Mutating a helical minibinder against a Chitinophagaceae DUF3347 protein

The binder covered a surface made mostly of loops on a DUF3347 domain-containing protein from Chitinophagaceae. These loops presented a proline, methionines and a tyrosine among more polar residues, while the adjoining strands contributed lysines and another tyrosine.

Target sequence: MKSLIIATTILFATFSAQAANPALSKLLSLYYDIKNALVSSDATTANAKAAEFVKAIAGVDMHALSAAEHEAFMPLQEKLTADASAIAATTDLNKQREQFKSFSNNFFTLAKTTKLSDTPVYQQYCPMQKSYWLSNEAAVKNPYYGKQMLTCGKVTETLK

Starting minibinder, 79 residues: MIEELERIRDLAPPNREFDRFLRQFIRRMKRRGIRGADAAARLFEELARNYEGAGDDDEDLRDAQRYFLKYLRQVVREN

Backbone model:
Amino acid sequence: MKSLIIATTILFATFSAQAANPALSKLLSLYYDIKNALVSSDATTANAKAAEFVKAIAGVDMHALSAAEHEAFMPLQEKLTADASAIAATTDLNKQREQFKSFSNNFFTLAKTTKLSDTPVYQQYCPMQKSYWLSNEAAVKNPYYGKQMLTCGKVTETLK
Amino acid sequence: MIEELERIRDLAPPNREFDRFLRQFIRRMKRRGIRGADAAARLFEELARNYEGAGDDDEDLRDAQRYFLKYLRQVVREN
């Protein structure tokens, strides 16, 4: 009499998708607000949103971050604060766009090492400016040229 | 057209090799009296093919030239 039952223990590996940290997600939302203001050539809004970013990043509770988030955020906090402060210090659109290059690079370093959003983050690149930015949309809207060269760029990396 | 191209040149620090190329293109447009977008696009393509500023592997320059030519042709279509 054959057969019975290899009890196959099926181990369900439950990979919980890690939820985006609300404080870090707020920073990404403000980053997108600044980017969109620059796309619209709106220096006043870019200034105001950068000031909000400076306030928000100063208010991040380091004890509420996971160990991985803390390790990623700590070396970037000063750099991102400096970048956003420089944008907030002027209403000269060209100066804001120049600072936005460094801001985008530093923010992408954070985005690569922590989960900032439940939806994709697209790194985009303009070869005329040799410069990157981040978007919540795959469609290219260039913050360095605005309407004059709105679609100058390509997606270079997608963070899911 | 030339005034718009000069505004694009001045908006932010551009790719240095593309900036050199764009300045050469604008100078040649002025020298030849080119005012129409079709003639400008043809000149741009001629100059891009013959440009000696960067080596064969300057992909950023070639991409920048390609995107800018697309905009020159889009301006024609919209006018």

At the start, binder helix 4 lay across target Pro127, Met128 and Met149, with polar contacts to target Tyr125, Gly153 and Lys154. Helix 1 met target Tyr145 and Met149, and helix 2 sat by Met128. Each step was compared with the parent sequence, meaning the best design up to that point. All structures and binding outcomes here were predicted, and none was measured.

Step 1, Asp60Ala/Phe68Leu in helix 4, lowered computed binding. Binder Asp60 had hydrogen-bonded to target Tyr125 and touched Lys130, while binder Phe68 had rested against target Met128 and Met149. The variant could not be placed reliably on the target. Alanine cannot make that hydrogen bond and leucine offers less nonpolar surface, so either mutation could have been responsible.

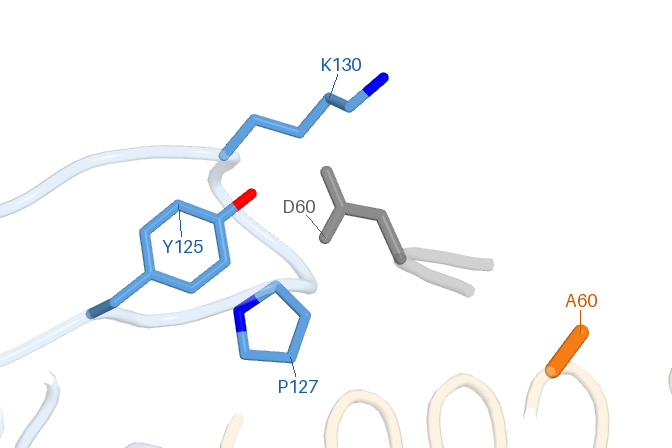
Asp60Ala is overlaid on the earlier pose, with the old side chain gray, the new one orange, and target Tyr125, Pro127 and Lys130 blue. The close-ups each come from a single predicted structure, whose polar contacts are dashed; the text counts only contacts that most of the models share.

With Asp63Phe in step 2, the design was less likely to bind, by the model. The helix 4 aspartate had lain against target Pro127 and formed a salt bridge with Lys154. No dependable complex emerged for the phenylalanine variant, plausibly because a bulky, uncharged ring could not replace the pairing with lysine.

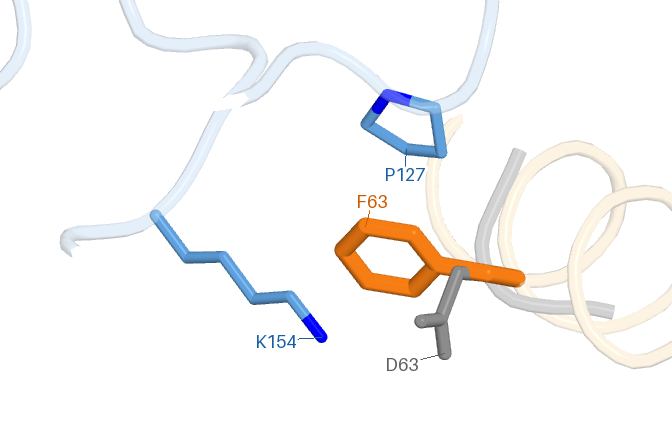
Asp63Phe is shown beside target Pro127 and Lys154.

Step 3 introduced Glu52Arg/Asp63Glu, and computed binding went up. Binder position 52, in a loop, had no lasting contact with the target before or after. Glu63 kept the aspartate's contact with target Pro127 and its salt bridge to Lys154. The longer acid may have reached the lysine more comfortably, or the charge reversal at 52 may have helped indirectly. Both mutations were carried into the new parent sequence.

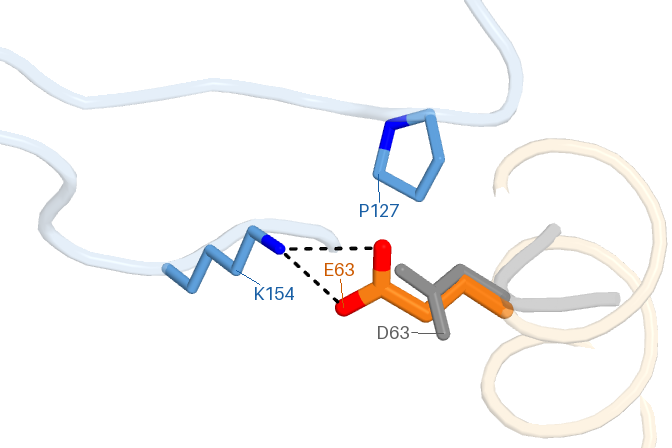
Asp63Glu is shown with target Pro127 and Lys154.

Ala12Val, in step 4, sent computed binding sharply down. In the parent sequence, this loop alanine sat against target Tyr145, whereas the valine variant had no well-defined position on the target. A branched side chain may have been a poor fit for either the space or the loop's backbone shape.

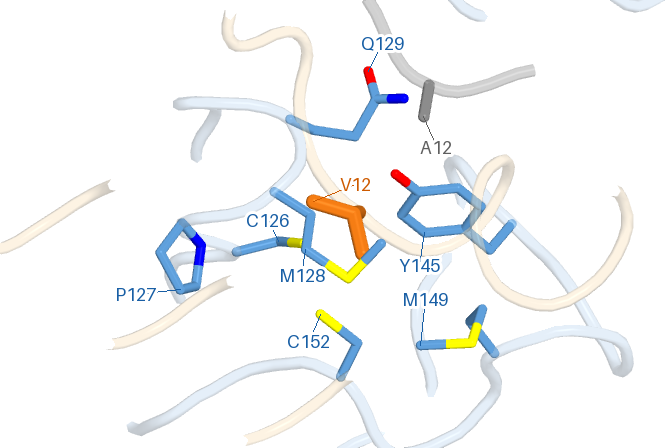
Ala12Val is overlaid on the earlier pose among target residues including Met128, Gln129 and Tyr145.

In step 5, Ile8Ala reduced computed binding. The isoleucine, in helix 1, had leaned on target Met149, and without it the model was unsure where the binder sat. Trimming the side chain to a methyl group probably removed useful hydrophobic contact.

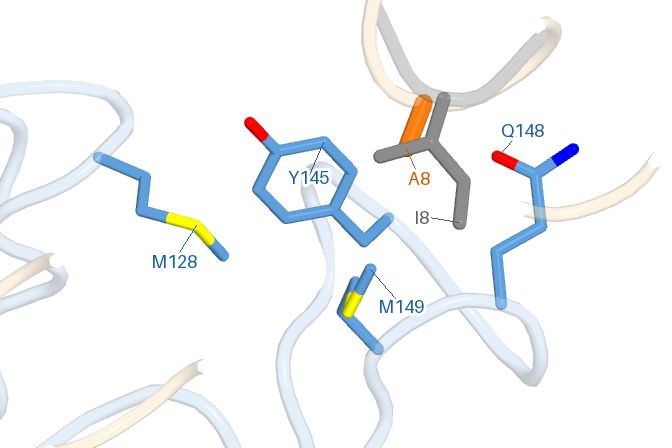
Ile8Ala appears with target Met128, Tyr145, Gln148 and Met149.

Step 6, Tyr67Val in helix 4, left computed binding about level, and the parent sequence stayed. The tyrosine had covered target Pro127, Cys152 and Gly153 and hydrogen-bonded to the Gly153 backbone. Valine reached only Pro127 and Cys152. Binder Asp60 also lost target Tyr125, and binder Ala64 lost target Met128. New hydrogen bonds may have compensated: binder Asn15 bonded backbone to backbone with target Met128, binder Tyr71 to the backbone of target Gln148, and binder Gln74 to target Thr151.

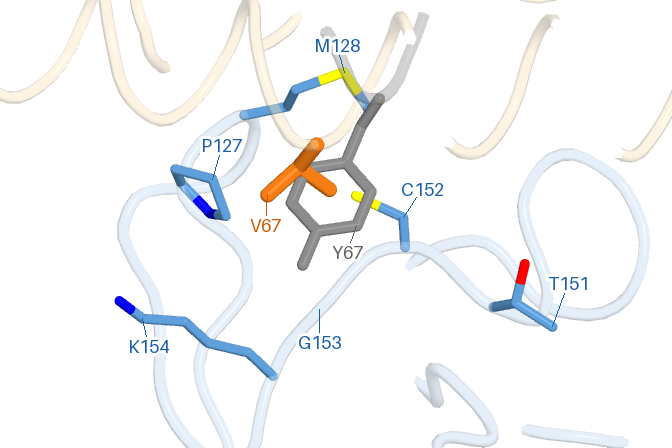
Tyr67Val is drawn with nearby target residues, including Pro127, Cys152 and Gly153.

Ala12Glu followed in step 7 and made binding less likely, by the model. The loop alanine's contact with target Tyr145 gave way to an uncertain complex. A long, charged side chain presumably suited this spot poorly, since an acid is costly to remove from water without a partner.

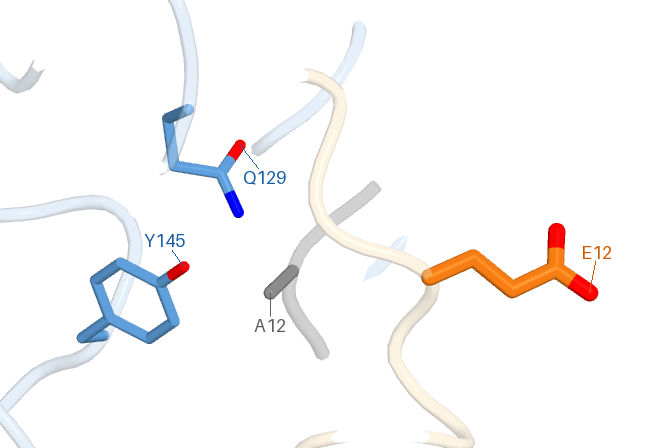
Ala12Glu is superimposed on the earlier pose beside target Gln129 and Tyr145.

Met1Val, in step 8, made little difference to computed binding and was not kept. Neither residue at the binder's N terminus engaged the target consistently. A backbone hydrogen bond appeared between binder Asn15 and target Met128 without evident benefit.

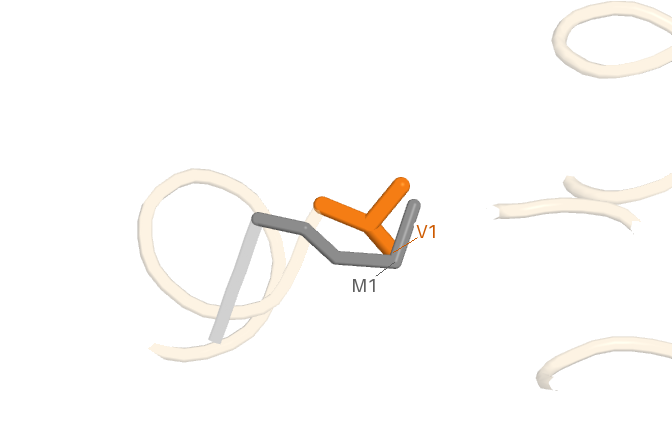
Met1Val is shown with no target residue near enough to draw.

Step 9 made the mutation Glu63Ile, and computed binding fell. The glutamate had touched target Pro127 and paired with Lys154, but the variant's contacts could not be trusted. Together with the earlier phenylalanine, this suggested that hydrophobic bulk was no substitute for negative charge at this helix 4 position.

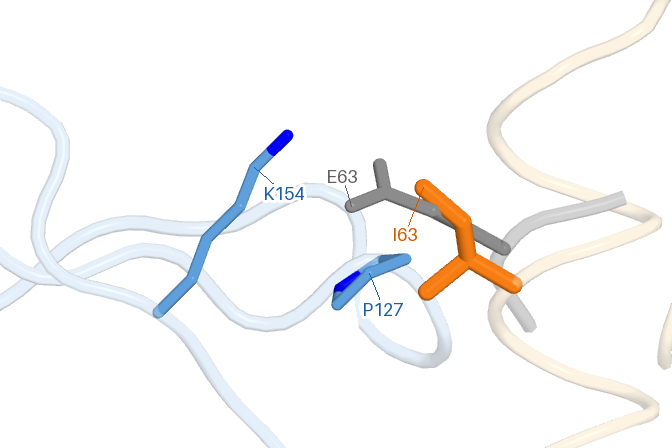
Glu63Ile appears next to target Pro127 and Lys154.

Under Arg7Glu/Gly36Asp in step 10, the design became far less likely to bind, by the model. Binder Arg7 in helix 1 had only grazed target Gln148, and the loop residue Gly36 had no stable target contact. The variant found no convincing placement. These sparse contacts did not explain the drop, although added negative charge or the loss of a flexible glycine could have disturbed the binder itself.

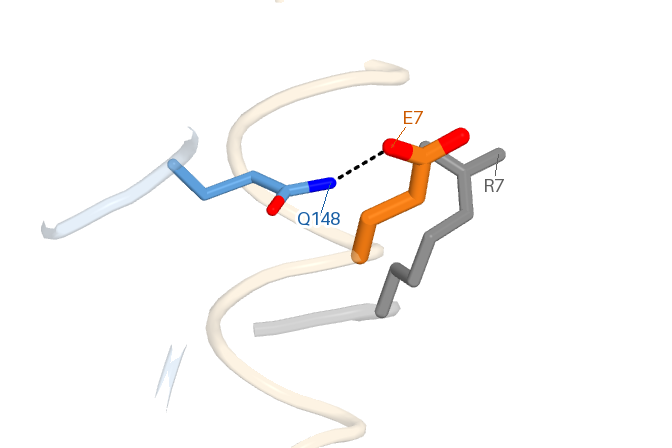
Arg7Glu is shown near target Gln148.

Step 11, Ala64Phe, brought computed binding down. The alanine on helix 4 had nestled against target Met128, and with phenylalanine the binding arrangement became unclear. The helix probably passed too close to the target loop to accommodate a ring.

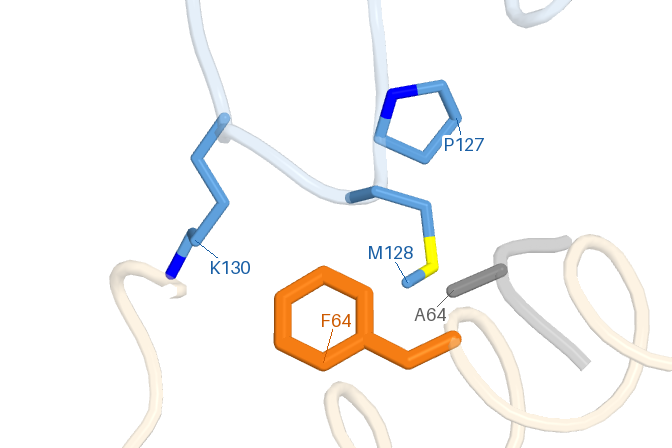
Ala64Phe is drawn with target Pro127, Met128 and Lys130.

In step 12, Arg7Glu/Leu22Met decreased computed binding. Binder Arg7 had merely brushed target Gln148, Leu22 in helix 2 had no persistent target contact, and the mutant complex was poorly defined. Arg7Glu was now common to two losses, which made it a suspect, but it was never tested alone.

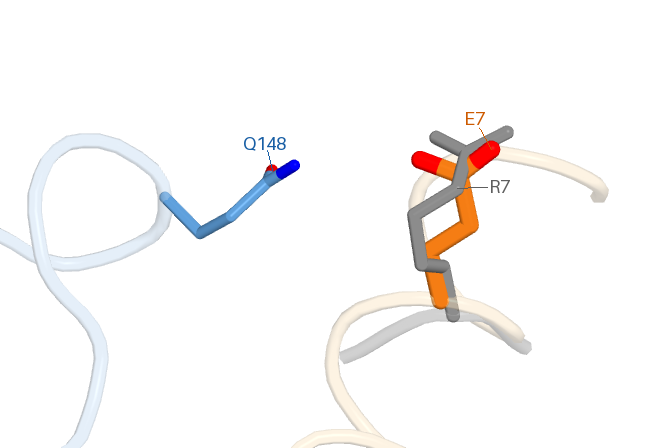
Arg7Glu appears alongside target Gln148.

Tyr67Ile, in step 13, held computed binding roughly steady and was not carried forward. Isoleucine preserved the contacts with target Pro127, Cys152 and Gly153 but lacked the hydrogen bond to the Gly153 backbone. Binder Asn15 gained a backbone hydrogen bond to target Met128, while binder Ala64 lost touch with that residue. As with valine, nonpolar contact seemed sufficient here without the tyrosine hydroxyl.

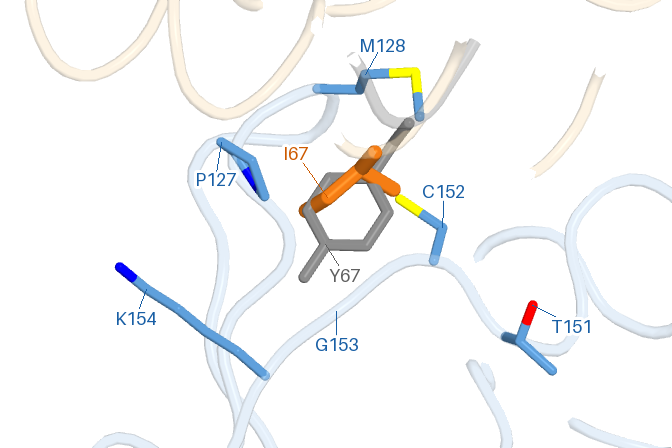
Tyr67Ile is shown among target residues including Pro127, Cys152 and Gly153.

Step 14 brought Ala12Gly, and computed binding dropped steeply. Glycine removed the methyl group that had met target Tyr145, and the model settled on no clear complex. Because valine and glutamate had also done worse, crowding alone could not account for this position. Alanine may have balanced a small nonpolar contact with a suitable loop conformation.

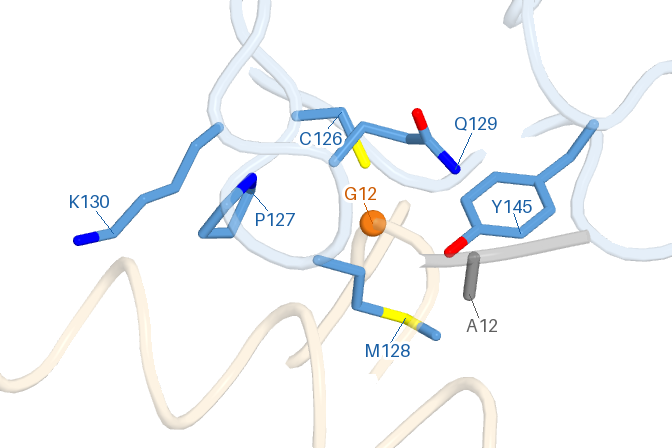
Ala12Gly is overlaid on the earlier pose with target residues including Met128, Gln129 and Tyr145.

With Leu61Tyr in step 15, computed binding rose greatly, and the variant became the parent sequence. Neither leucine nor tyrosine at this helix 4 position made sustained contact with the target, but the binder shifted on the surface. Binder Leu11 left target Tyr145, binder Pro14 left target Gln129, and binder Asn15 lost its hydrogen bond to the backbone of target Pro127. Helix 3 moved in, with its Leu43 against target Tyr145 and Gln148 and its Glu46 hydrogen-bonded to target Gln129. The tyrosine apparently acted indirectly, perhaps by changing how the binder's helices fitted together.

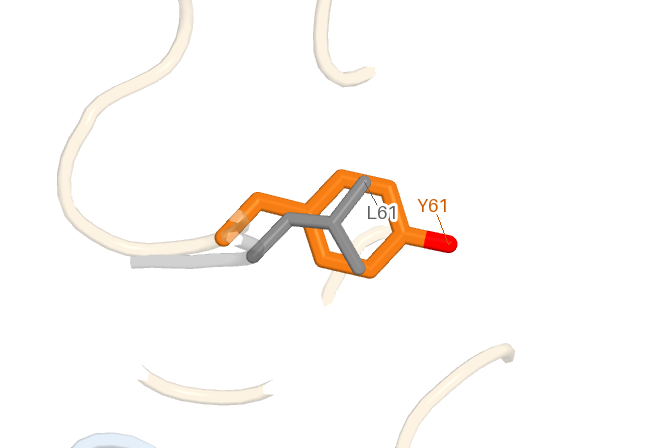
Leu61Tyr is shown without target residues, none being close enough to draw.

Step 16, Leu43Gln/Val76Leu, left the design less likely to bind, by the model. Binder Leu43 in helix 3 had contacted target Tyr145 and Gln148. Glutamine stayed against Tyr145 and added a hydrogen bond to it, but lost Gln148. Binder position 76 in helix 4 made no regular target contact either way. The hydrogen bond may have been a poor trade for nonpolar packing, though an effect of Val76Leu could not be excluded.

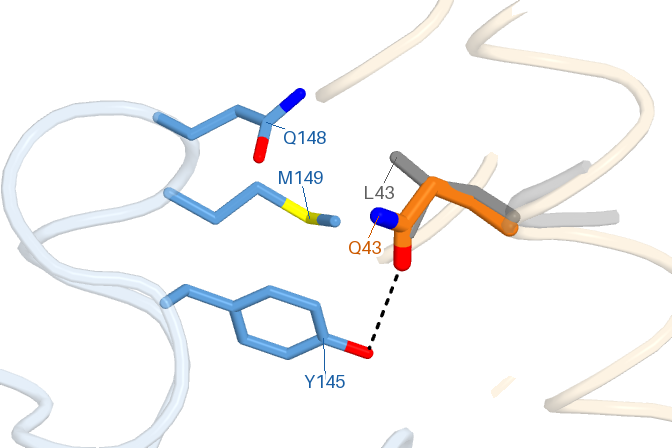
Leu43Gln is drawn beside target Tyr145, Gln148 and Met149.

The reversion Glu63Asp in step 17 left computed binding essentially unchanged, so the parent sequence retained glutamate. Aspartate no longer packed against target Lys154, but it kept the salt bridge and the contact with Pro127. In this pose, charge appeared to matter more than side-chain length.

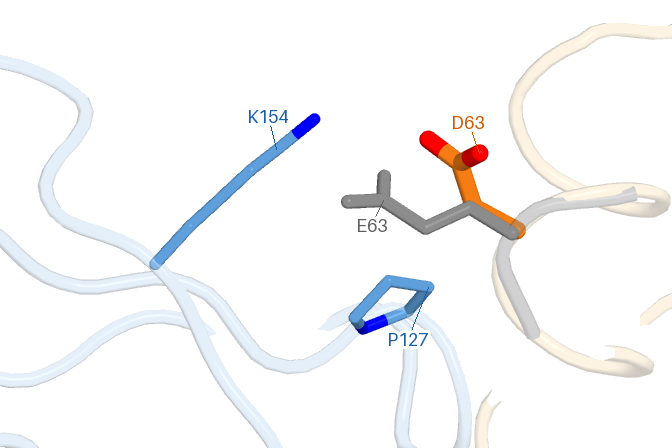
Glu63Asp is shown with target Pro127 and Lys154.

Step 18 combined Ala64Leu/Lys70Tyr, and computed binding went far down. On helix 4, Ala64 had sat against target Pro127, while Lys70 had made only glancing contact with target Thr151. No reliable bound arrangement remained. Crowding at position 64 would agree with the earlier phenylalanine result, but the two mutations were not separated.

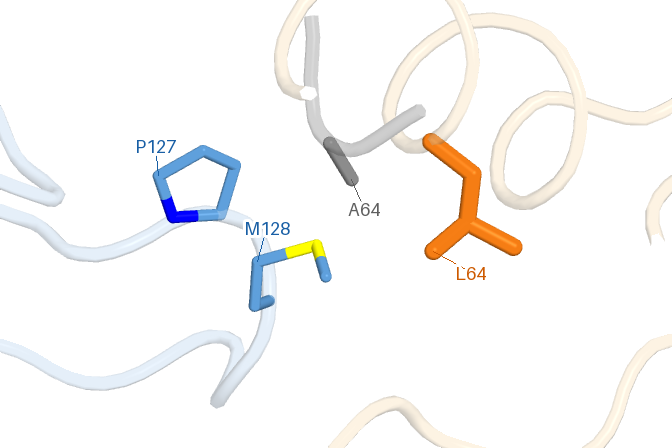
Ala64Leu appears beside target Pro127 and Met128.

The best design was the one from step 15, carrying Glu52Arg/Leu61Tyr/Asp63Glu. By the model, it was far more likely to bind than the starting design, and its interface was predicted with confidence.

Final sequence: MIEELERIRDLAPPNREFDRFLRQFIRRMKRRGIRGADAAARLFEELARNYRGAGDDDEDYREAQRYFLKYLRQVVREN

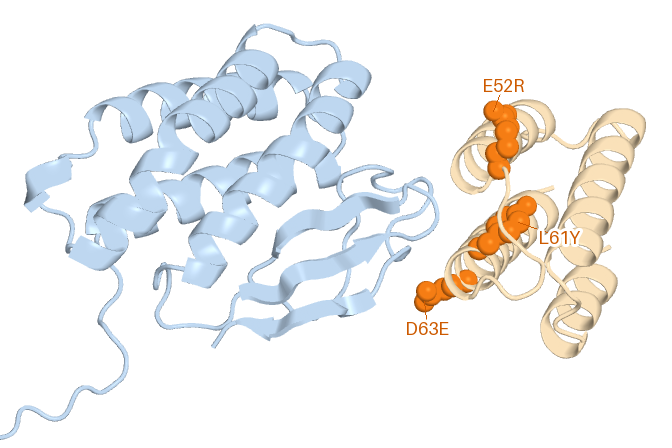
The whole final complex shows the target in pale blue and the binder in pale orange, with side chains that differ from the start as orange spheres.

The predictions favored a binder that met this surface with helices 3 and 4, an arrangement that came with tyrosine at position 61, outside the interface. On helix 4, they favored an acid of either length at 63 opposite target Lys154, a small residue at 64 against target Pro127, and nonpolar surface at 67, where tyrosine, valine and isoleucine fared alike in the earlier pose. The best design also kept Asp60 hydrogen-bonded to target Tyr125, and the rings of Phe68 and Tyr71 on target Met128 and Met149 respectively, though none of these was mutated alone.

On helix 3, the favored design placed nonpolar Leu43 and Leu47 against target Tyr145 and Met128 respectively. Binder Glu46 hydrogen-bonded to target Gln129 and Tyr145, and binder Asn50 and Tyr51 to the backbone of the target loop at Met128 and Pro127. These roles were read from the modelled structure rather than from single mutations. The predictions disfavored hydrophobic residues at 63, bulk at 64 and, less certainly, a polar residue at 43 or an acid at 7. While the binder's N-terminal region faced the target, they also went against shortening Ile8 and against every replacement tried for Ala12.